Fitting an antibody to an XRE family regulator

An antibody that covers a mixed protein surface has to pack against exposed leucines while compensating nearby charged and polar groups for the water they lose. That was the problem posed by this site on an XRE family transcriptional regulator from Bacilli.

The target sequence: MQYKLFALRKEQNMSQSEVASLLGITTKTYGLKERGESPFDSDEMFKLSRLFNRPMDEIFLPRSHRIGDKF

The starting antibody Fv: VH: QVQLVQSGAEVKKPGSSVKVSCKASGGSFSRYIISWVRQAPGQGLEWMGGIVFLFGDANYAQKFQGRVTITADESTSTAYMELSSLRSEDTAVYYCARPLNPEIAGFFWGQGTLVTVSS VL: DIVMTQSPDSLAVSLGERATINCKSSQSLLDEDEGRDSLAWYQQKPGQPPKLLIYWTSSRLSGVPDRFSGSGSGTDFTLTISSLQAEDVAVYYCQQYYDIPLTFGQGTKVEIK

Predicted structure:
Amino acid sequence: MQYKLFALRKEQNMSQSEVASLLGITTKTYGLKERGESPFDSDEMFKLSRLFNRPMDEIFLPRSHRIGDKF
Amino acid sequence: QVQLVQSGAEVKKPGSSVKVSCKASGGSFSRYIISWVRQAPGQGLEWMGGIVFLFGDANYAQKFQGRVTITADESTSTAYMELSSLRSEDTAVYYCARPLNPEIAGFFWGQGTLVTVSS
Amino acid sequence: DIVMTQSPDSLAVSLGERATINCKSSQSLLDEDEGRDSLAWYQQKPGQPPKLLIYWTSSRLSGVPDRFSGSGSGTDFTLTISSLQAEDVAVYYCQQYYDIPLTFGQGTKVEIK
């Protein structure tokens, strides 16, 4: 669940179908991505960043990654 | 209040191109799709395509792919629709349209531009 | 592409009587997050652009008389004019805005009987 994206969309009173149309994808496809069942591609993420005028880390949840690296 | 004002009527010969303008005023337009819809005499409404001002991305109905080009000029709040290789069956009124605001998703329409294609 | 089919193609109704126009989509228009169907109705009089009457299936635009009502869900939708007036003579279109390409019904011409 991309809950930051969901909250921003609801704050703007936008439907899933409206955002899907702006991205050029189907409403069903957008719904899957917003629920976290499918990933957004980089173009979609840049477009959403411009649409909401927010940096990506305020819109999307970072993927958890368990490696020996520091964050 | 949002207003959509289109360029004037045109008479064109077969094989030529036409470019219709649509100036948006009286509201925010950056995140809206500006759509182009045509209506041949006595016929129904046919969506041709649309452009998102914020992204400059256009999407087209398959029927018009390859003949229509939709562009936007953000500095003048104007969208353009260019239809090439005109035929007599392209004679129609061409409308631009967009949603009024996020809650009201249905279209508000420009006044229409009559394009007549005849030899 | 979502195909929108209206019925009837034309309709003659006596003044003050009920007019009913049906619209069917080839797939569901339900926006599950909104809980509303992405469907609009337009009225078009000769020489004029279409005018929005109803959005989200049943939401009447401000200034539209309350004799106009929309109903339905999923794939089956209805526009009702409860008491036809002379100024209601027009062609009516349904339109889906669920997915691009956006598509319209073929129109229903309403006349006075």
């Amino acid at each position: 669940m991309q809950y930051k994206l969901f909250a921003l969309r609801k704050e703007q009173n936008m439907s899933q179908s409206e955002v899907a149309s702006l991205l050029g994808i189907t409403t069903k496809t957008y719904g899957l991505k917003e629920r976290g069942e499918s990933p957004f591609d980089s173009d979609e993420m840049f477009k959403l960043s411009r649409l909401f005028n927010r940096p990506m880390d305020e819109i999307f949840l970072p993927r958890s990654h368990r490696i020996g690296d520091k964050f | 209040q949002v207003q959509l004002v289109q360029s004037g009527a045109e008479v064109k010969k077969p094989g030529s191109s036409v470019k219709v303008s649509c100036k948006a005023s009286g509201g925010s337009f950056s995140r809206y799709i500006i759509s182009w819809v045509r209506q041949a005499p006595g016929q129904g409404l046919e969506w041709m395509g649309g452009i998102v001002f914020l992204f400059g991305d256009a999407n087209y109905a398959q029927k018009f792919q390859g003949r229509v080009t939709i562009t936007a000029d953000e500095s003048t709040s104007t969208a353009y629709m260019e239809l090439s290789s005109l035929r007599s069956e392209d004679t129609a009124v061409y409308y631009c349209a967009r949603p009024l605001n996020p809650e009201i998703a249905g279209f508000f329409w420009g006044q229409g531009t009559l394009v007549t294609v005849s030899s | 592409d979502i195909v929108m089919t209206q019925s009837p193609d034309s309709l003659a109704v006596s003044l003050g009587e009920r007019a009913t126009i049906n619209c069917k989509s080839s797939q569901s228009l339900l926006d599950e997050d909104e809980g509303r169907d992405s469907l609009a109705w337009y009225q078009q009089k000769p020489g004029q652009p279409p005018k929005l009457l109803i959005y989200w299936t049943s939401s009447r635009l401000s200034g539209v008389p309350d004799r106009f009502s929309g109903s339905g869900s999923g794939t089956d939708f209805t526009l009702t004019i409860s008491s036809l007036q002379a100024e209601d003579v027009a062609v009516y279109y349904c339109q889906q805005y669920y997915d691009i390409p956006l598509t319209f019904g073929q129109g229903t011409k309403v006349e006075i009987k």

All structures and outcomes here were computed, and none was confirmed by experiment. Residues are numbered sequentially along each chain, with antibody positions labelled heavy or light. Each design was built on the best so far, the baseline, and compared with it.

The first design, heavy L54→N with light D31→R and D33→F, was predicted to bind far less strongly than the baseline. Heavy L54 had rested against target R50 and L51, light D31 had hydrogen-bonded to the backbone of target Q16 and S17, and light D33 had formed salt bridges with target R9 and K10. Removing acids near that basic pair may have hurt, but the mutant had no reliable pose to inspect.

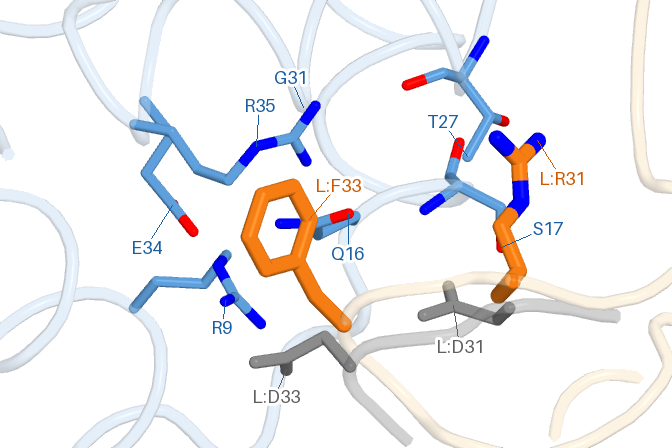
Light D31→R and D33→F overlaid on the baseline pose, with old side chains gray, new ones orange and target residues, including R9, Q16 and S17, blue. Throughout, dashed lines are the polar contacts of just the one model drawn; the text goes by what most predictions agree on, which may be fewer bonds.

With light E34→Y, predicted binding stayed about where it was, and the mutation was not kept. The glutamate had touched target S15, while the tyrosine also spread over N13 and M14 and hydrogen-bonded to the N13 backbone. The wider contact brought no evident benefit.

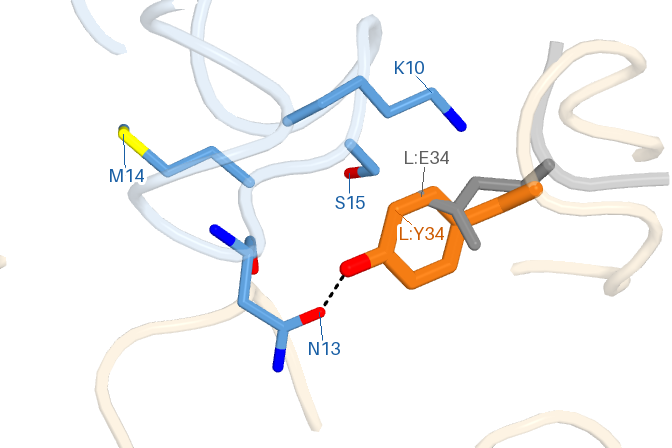
Light E34→Y beside target N13, M14 and S15.

Upon heavy D57→S and light D99→N, the complex was predicted to form more readily, and both mutations entered the baseline. The serine gave up a salt bridge to target K47. The asparagine kept the aspartate's packing on target T26 and hydrogen bonds to T27, so those contacts apparently needed no charge. Elsewhere, heavy F55 reached target L51 and light I100 met target S21 and G24, while some other packing lapsed. This design alone could not apportion the gain.

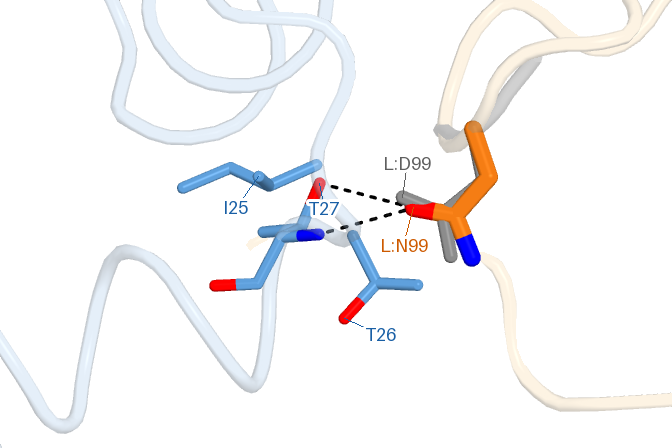
Light D99→N beside target I25, T26 and T27.

Heavy F55→D and P102→N with light E34→Q probably impaired binding, and the predicted loss was large. Heavy F55 had lain against target L22, K47 and L51, whereas the other mutated residues only grazed the target. A carboxylate would be poorly solvated among leucines, though with no dependable pose that explanation remained a guess.

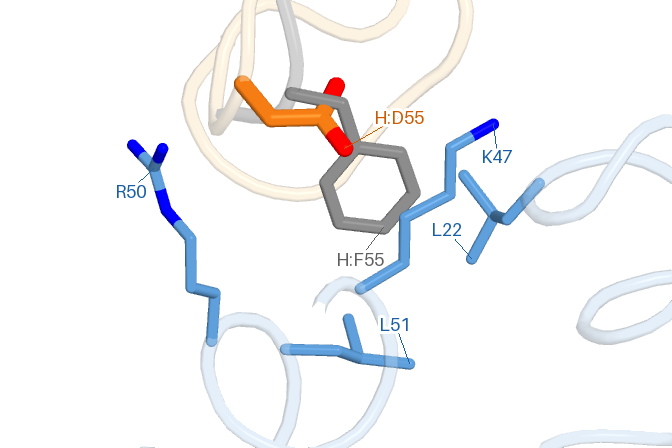
Heavy F55→D with target L22, K47, R50 and L51.

The design with heavy A105→L and light Y97→L and I100→L was expected to bind more tightly and became the baseline. Heavy L105 reached target E18, where alanine had made no lasting contact. Light L97 brushed target S17 and S21 as the tyrosine had, and light L100 stayed on S21 but left target G24. Heavy E103 also gained a hydrogen bond to target N13. The leucines may together have improved the fit.

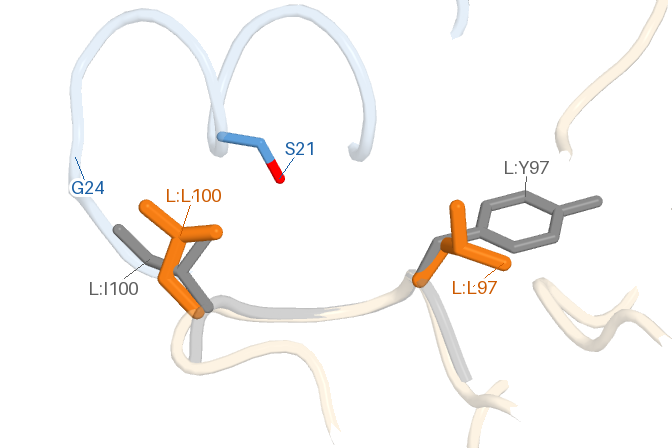
Light Y97→L and I100→L near target S21 and G24.

When heavy E103→A and I104→V were applied, predicted binding persisted roughly unchanged, and the baseline stood. Alanine lost the new hydrogen bond to target N13, which suggested that the bond was worth little. Neither side chain at heavy 104 steadily engaged the target.

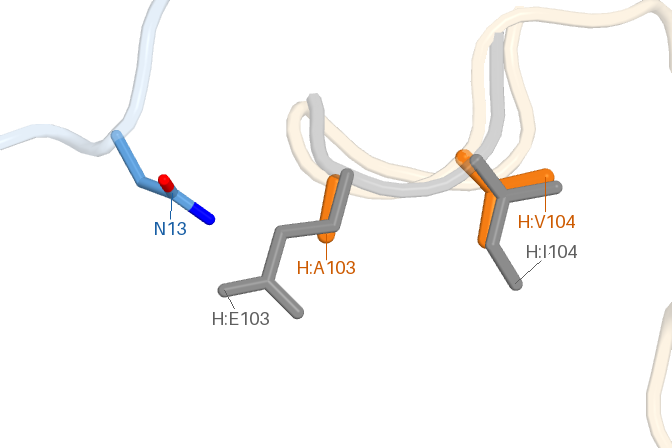
Heavy E103→A and I104→V near target N13.

The mutant combining heavy P102→G with light D33→N and L100→H was predicted to hold the target far less firmly, and it could not be placed with confidence. It removed the charge paired with target R9 and K10, replaced the leucine on target S21, and swapped a rigid proline for flexible glycine. Any of these could have been costly.

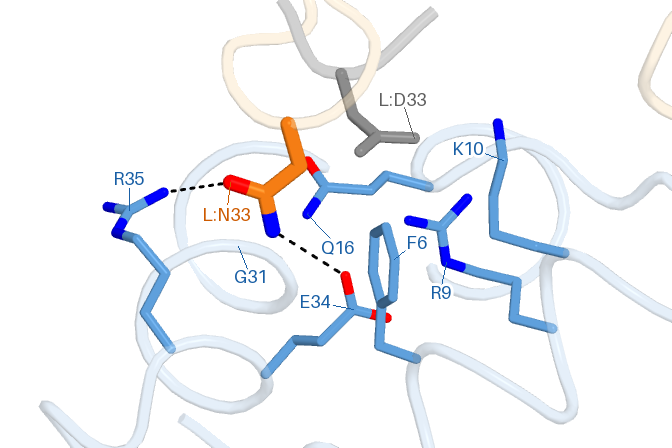
Light D33→N amid target R9, K10, Q16 and E34.

For heavy F55→L and E103→L, predicted binding went down. Heavy L55 still touched target K47 but lost the ring's contacts with L22 and L51, while heavy L103 packed against target N13 instead of hydrogen-bonding to it. Since that bond had already looked dispensable, the smaller side chain at heavy 55 was the likelier cause.

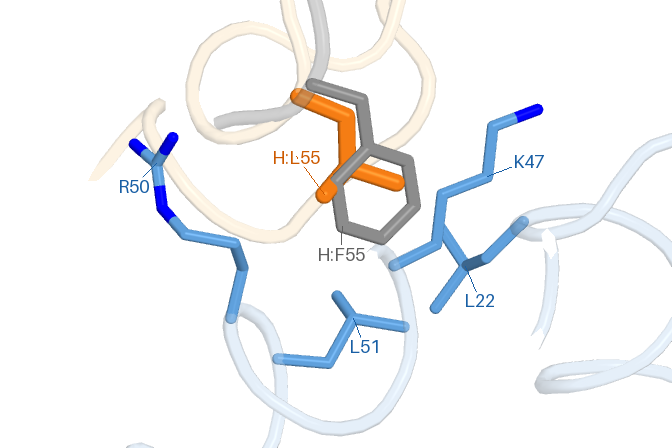
Heavy F55→L with target L22, K47, R50 and L51.

After heavy I33→L, the modelled complex formed more readily, and the mutation was carried forward. Both isomers only skimmed target L22, and heavy L105 lost its packing on target E18. The contacts did not explain the gain.

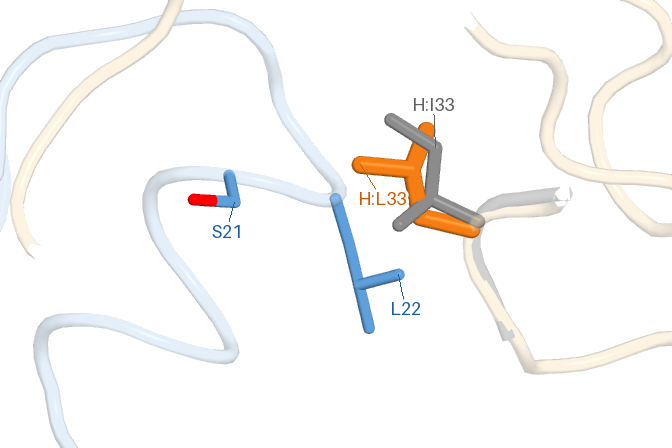
Heavy I33→L near target S21 and L22.

Heavy V52→M with F55→E was predicted to impair binding severely. Methionine kept the valine's contact with target L22 and added L51, but glutamate lost the ring's hold on both leucines and touched only target K47. As with aspartate earlier, an acid seemed ill suited to this greasy patch, even with a lysine nearby, although the methionine may have shared the blame.

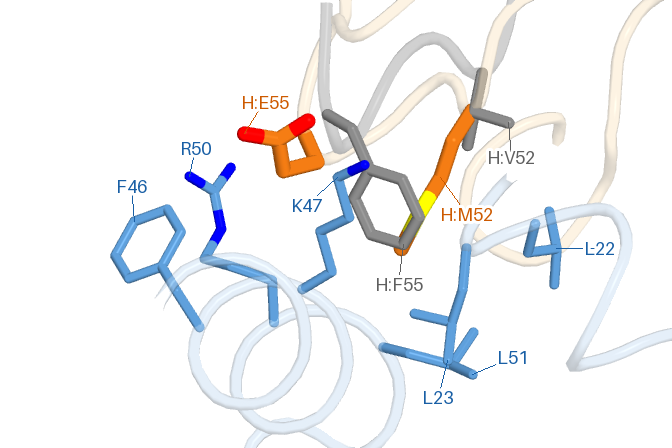
Heavy V52→M and F55→E with target L22, K47 and L51.

The heavy L54→E and light Y98→R variant was expected to bind far more weakly, and it yielded no trustworthy pose. The leucine had packed against target R50 and the tyrosine against target T27, each also hydrogen-bonding through its own backbone. Glutamate might look like a natural partner for R50, but charged replacements plausibly made poorer packing surfaces at one or both positions.

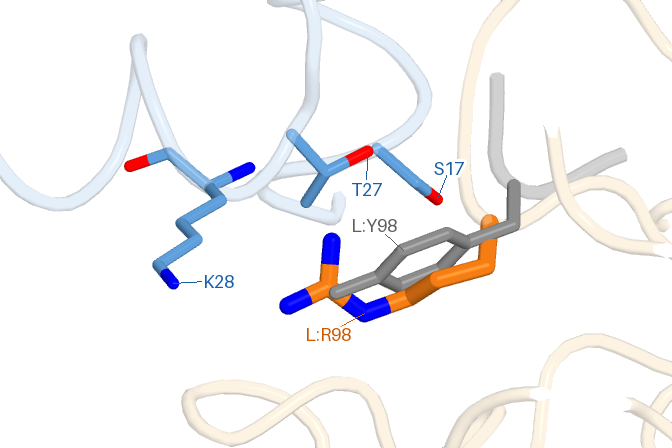
Light Y98→R with target S17, T27 and K28.

When heavy V52→L and light Y98→T were introduced, predicted binding weakened sharply, again without a reliable pose. Leucine may have crowded the spot where valine met target L22, or threonine may have been too short to cover target T27 as the ring had. The effects could not be separated.

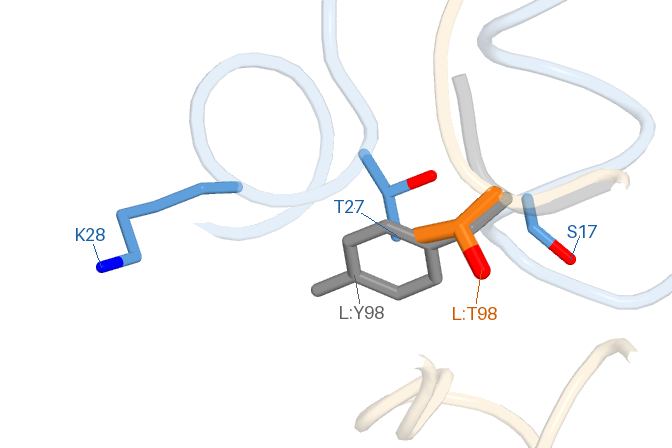
Light Y98→T overlaid on the baseline pose, with target S17, T27 and K28.

The heavy S57→D mutant was predicted to bind about as strongly as the baseline, so serine stayed. This reversion restored the salt bridge to target K47, whose attraction perhaps only repaid the cost of shedding water. It also hinted that light D99→N had supplied the earlier gain, though the surrounding sequence had since changed.

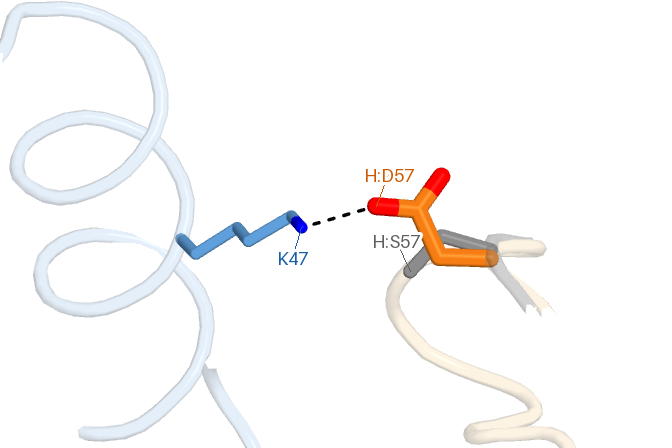
Heavy S57→D beside target K47.

With heavy R31→I and F55→W, predicted binding fell steeply. The arginine had hydrogen-bonded to target Q12 and leaned on L51, whereas isoleucine merely grazed target L22. Tryptophan kept target L22 and K47 but also lost L51. Uncovering that leucine was a plausible cause, and either mutation could have contributed.

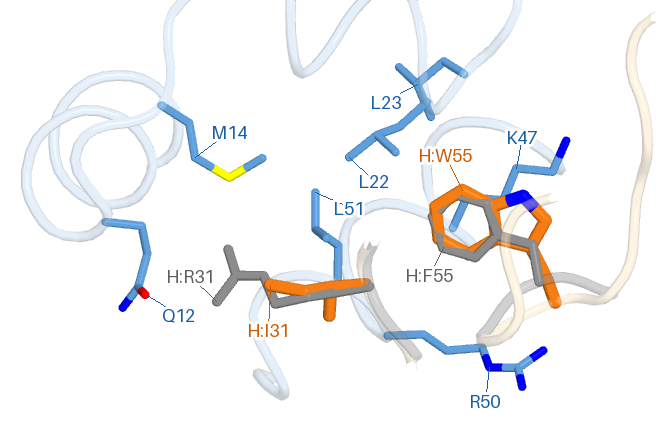
Heavy R31→I and F55→W with target Q12, L22, K47 and L51.

Upon heavy L54→Q and light W56→D, the complex was predicted to form far less readily. Glutamine preserved the contacts with target R50 and added a hydrogen bond to its backbone, while aspartate lost the tryptophan's packing on target S15. Light E34 gained a salt bridge to target K10. The new polar contacts apparently could not make up for the lost nonpolar surface.

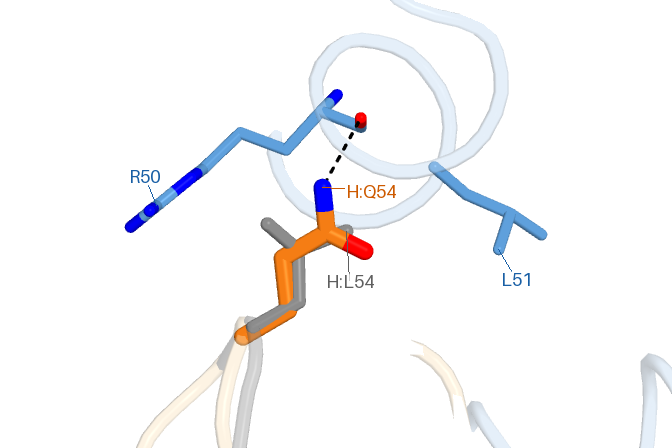
Heavy L54→Q beside target R50 and L51.

Heavy F53→M with light L102→F probably improved binding, by the prediction, and both joined the baseline. Heavy 53 made no lasting target contact before or after. Light F102 reached target S21, which the leucine had not, so the ring may have filled a gap, though an indirect effect of the methionine remained possible.

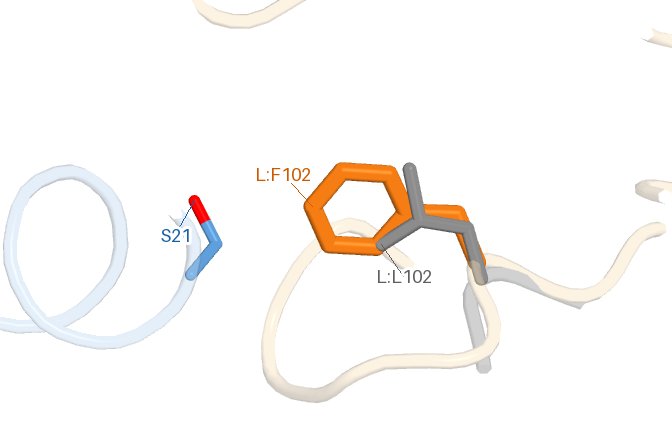
Light L102→F beside target S21.

Heavy L54→N on its own was expected to bind far more weakly than the baseline. Yet asparagine kept the contacts with target R50 and added a hydrogen bond to its backbone, and heavy S57 gained one to target K47. The contacts alone did not account for the loss. Leucine's nonpolar bulk may have suited the aliphatic stem of R50 better than an amide that had to shed water, a reading consistent with the glutamine and glutamate designs too.

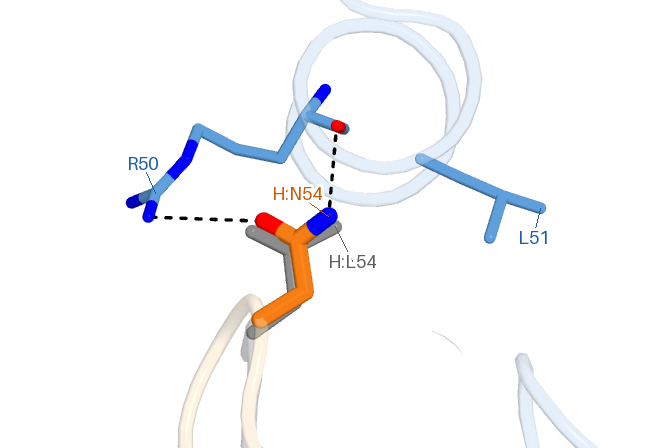
Heavy L54→N beside target R50 and L51.

When heavy I34→L and E103→Q were applied, modelled binding held about steady, and neither was kept. Heavy 34 had no stable target contact in either form. Glutamine still packed against target N13 but dropped the hydrogen bond, again suggesting that this bond mattered little.

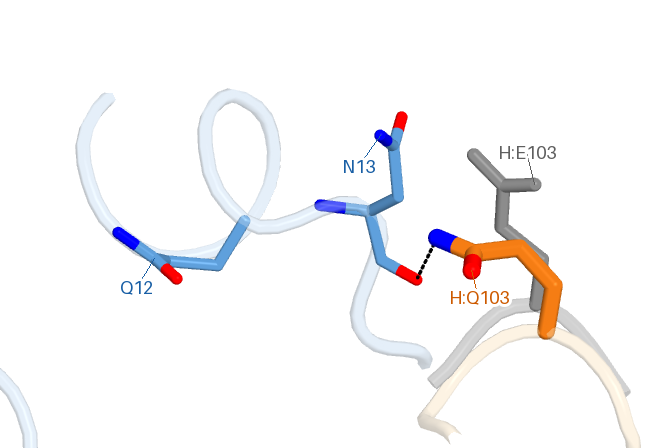
Heavy E103→Q near target Q12 and N13.

The best design overall carried heavy I33→L, F53→M, D57→S and A105→L together with light Y97→L, D99→N, I100→L and L102→F. It was predicted to bind far better than the starting antibody, with a confidently modelled interface.

Its sequence: VH: QVQLVQSGAEVKKPGSSVKVSCKASGGSFSRYLISWVRQAPGQGLEWMGGIVMLFGSANYAQKFQGRVTITADESTSTAYMELSSLRSEDTAVYYCARPLNPEILGFFWGQGTLVTVSS VL: DIVMTQSPDSLAVSLGERATINCKSSQSLLDEDEGRDSLAWYQQKPGQPPKLLIYWTSSRLSGVPDRFSGSGSGTDFTLTISSLQAEDVAVYYCQQLYNLPFTFGQGTKVEIK

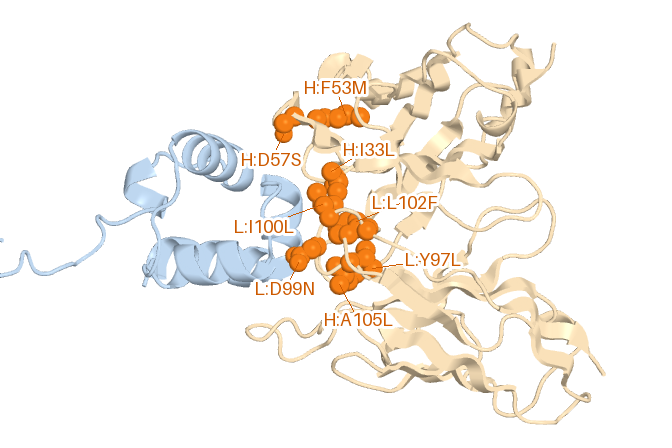
The whole final complex, with the target pale blue, the antibody pale orange and side chains that differ from the start as orange spheres.

The predictions favored, above all, nonpolar heavy-chain residues over target L22, K47, R50 and L51. Leucine at heavy 54 had the clearest support, since replacing it with asparagine was enough to cause a large loss. Phenylalanine appeared to suit heavy 55, where designs with acidic, smaller or larger side chains all fared worse, though always alongside other mutations. Heavy V52 and R31 completed that patch, on similarly shared evidence, and leucine was preferred to isoleucine at heavy 33.

On the light chain, the favored arrangement placed an acid at 33 against target R9 and K10, and hydrogen-bonding D31 and S38 at target S17. It put aromatic rings at light 56 and 98 against target S15 and T27, a neutral amide at light 99 by target T26 and T27, and light L100 and F102 on target S21. None of these was tested alone. Heavy 57, heavy 103 and light 34 seemed tolerant, gaining or losing polar contacts with little consequence. The predictions argued mainly against trading a well-fitted hydrophobic side chain for a polar or charged one, even when the trade offered another hydrogen bond.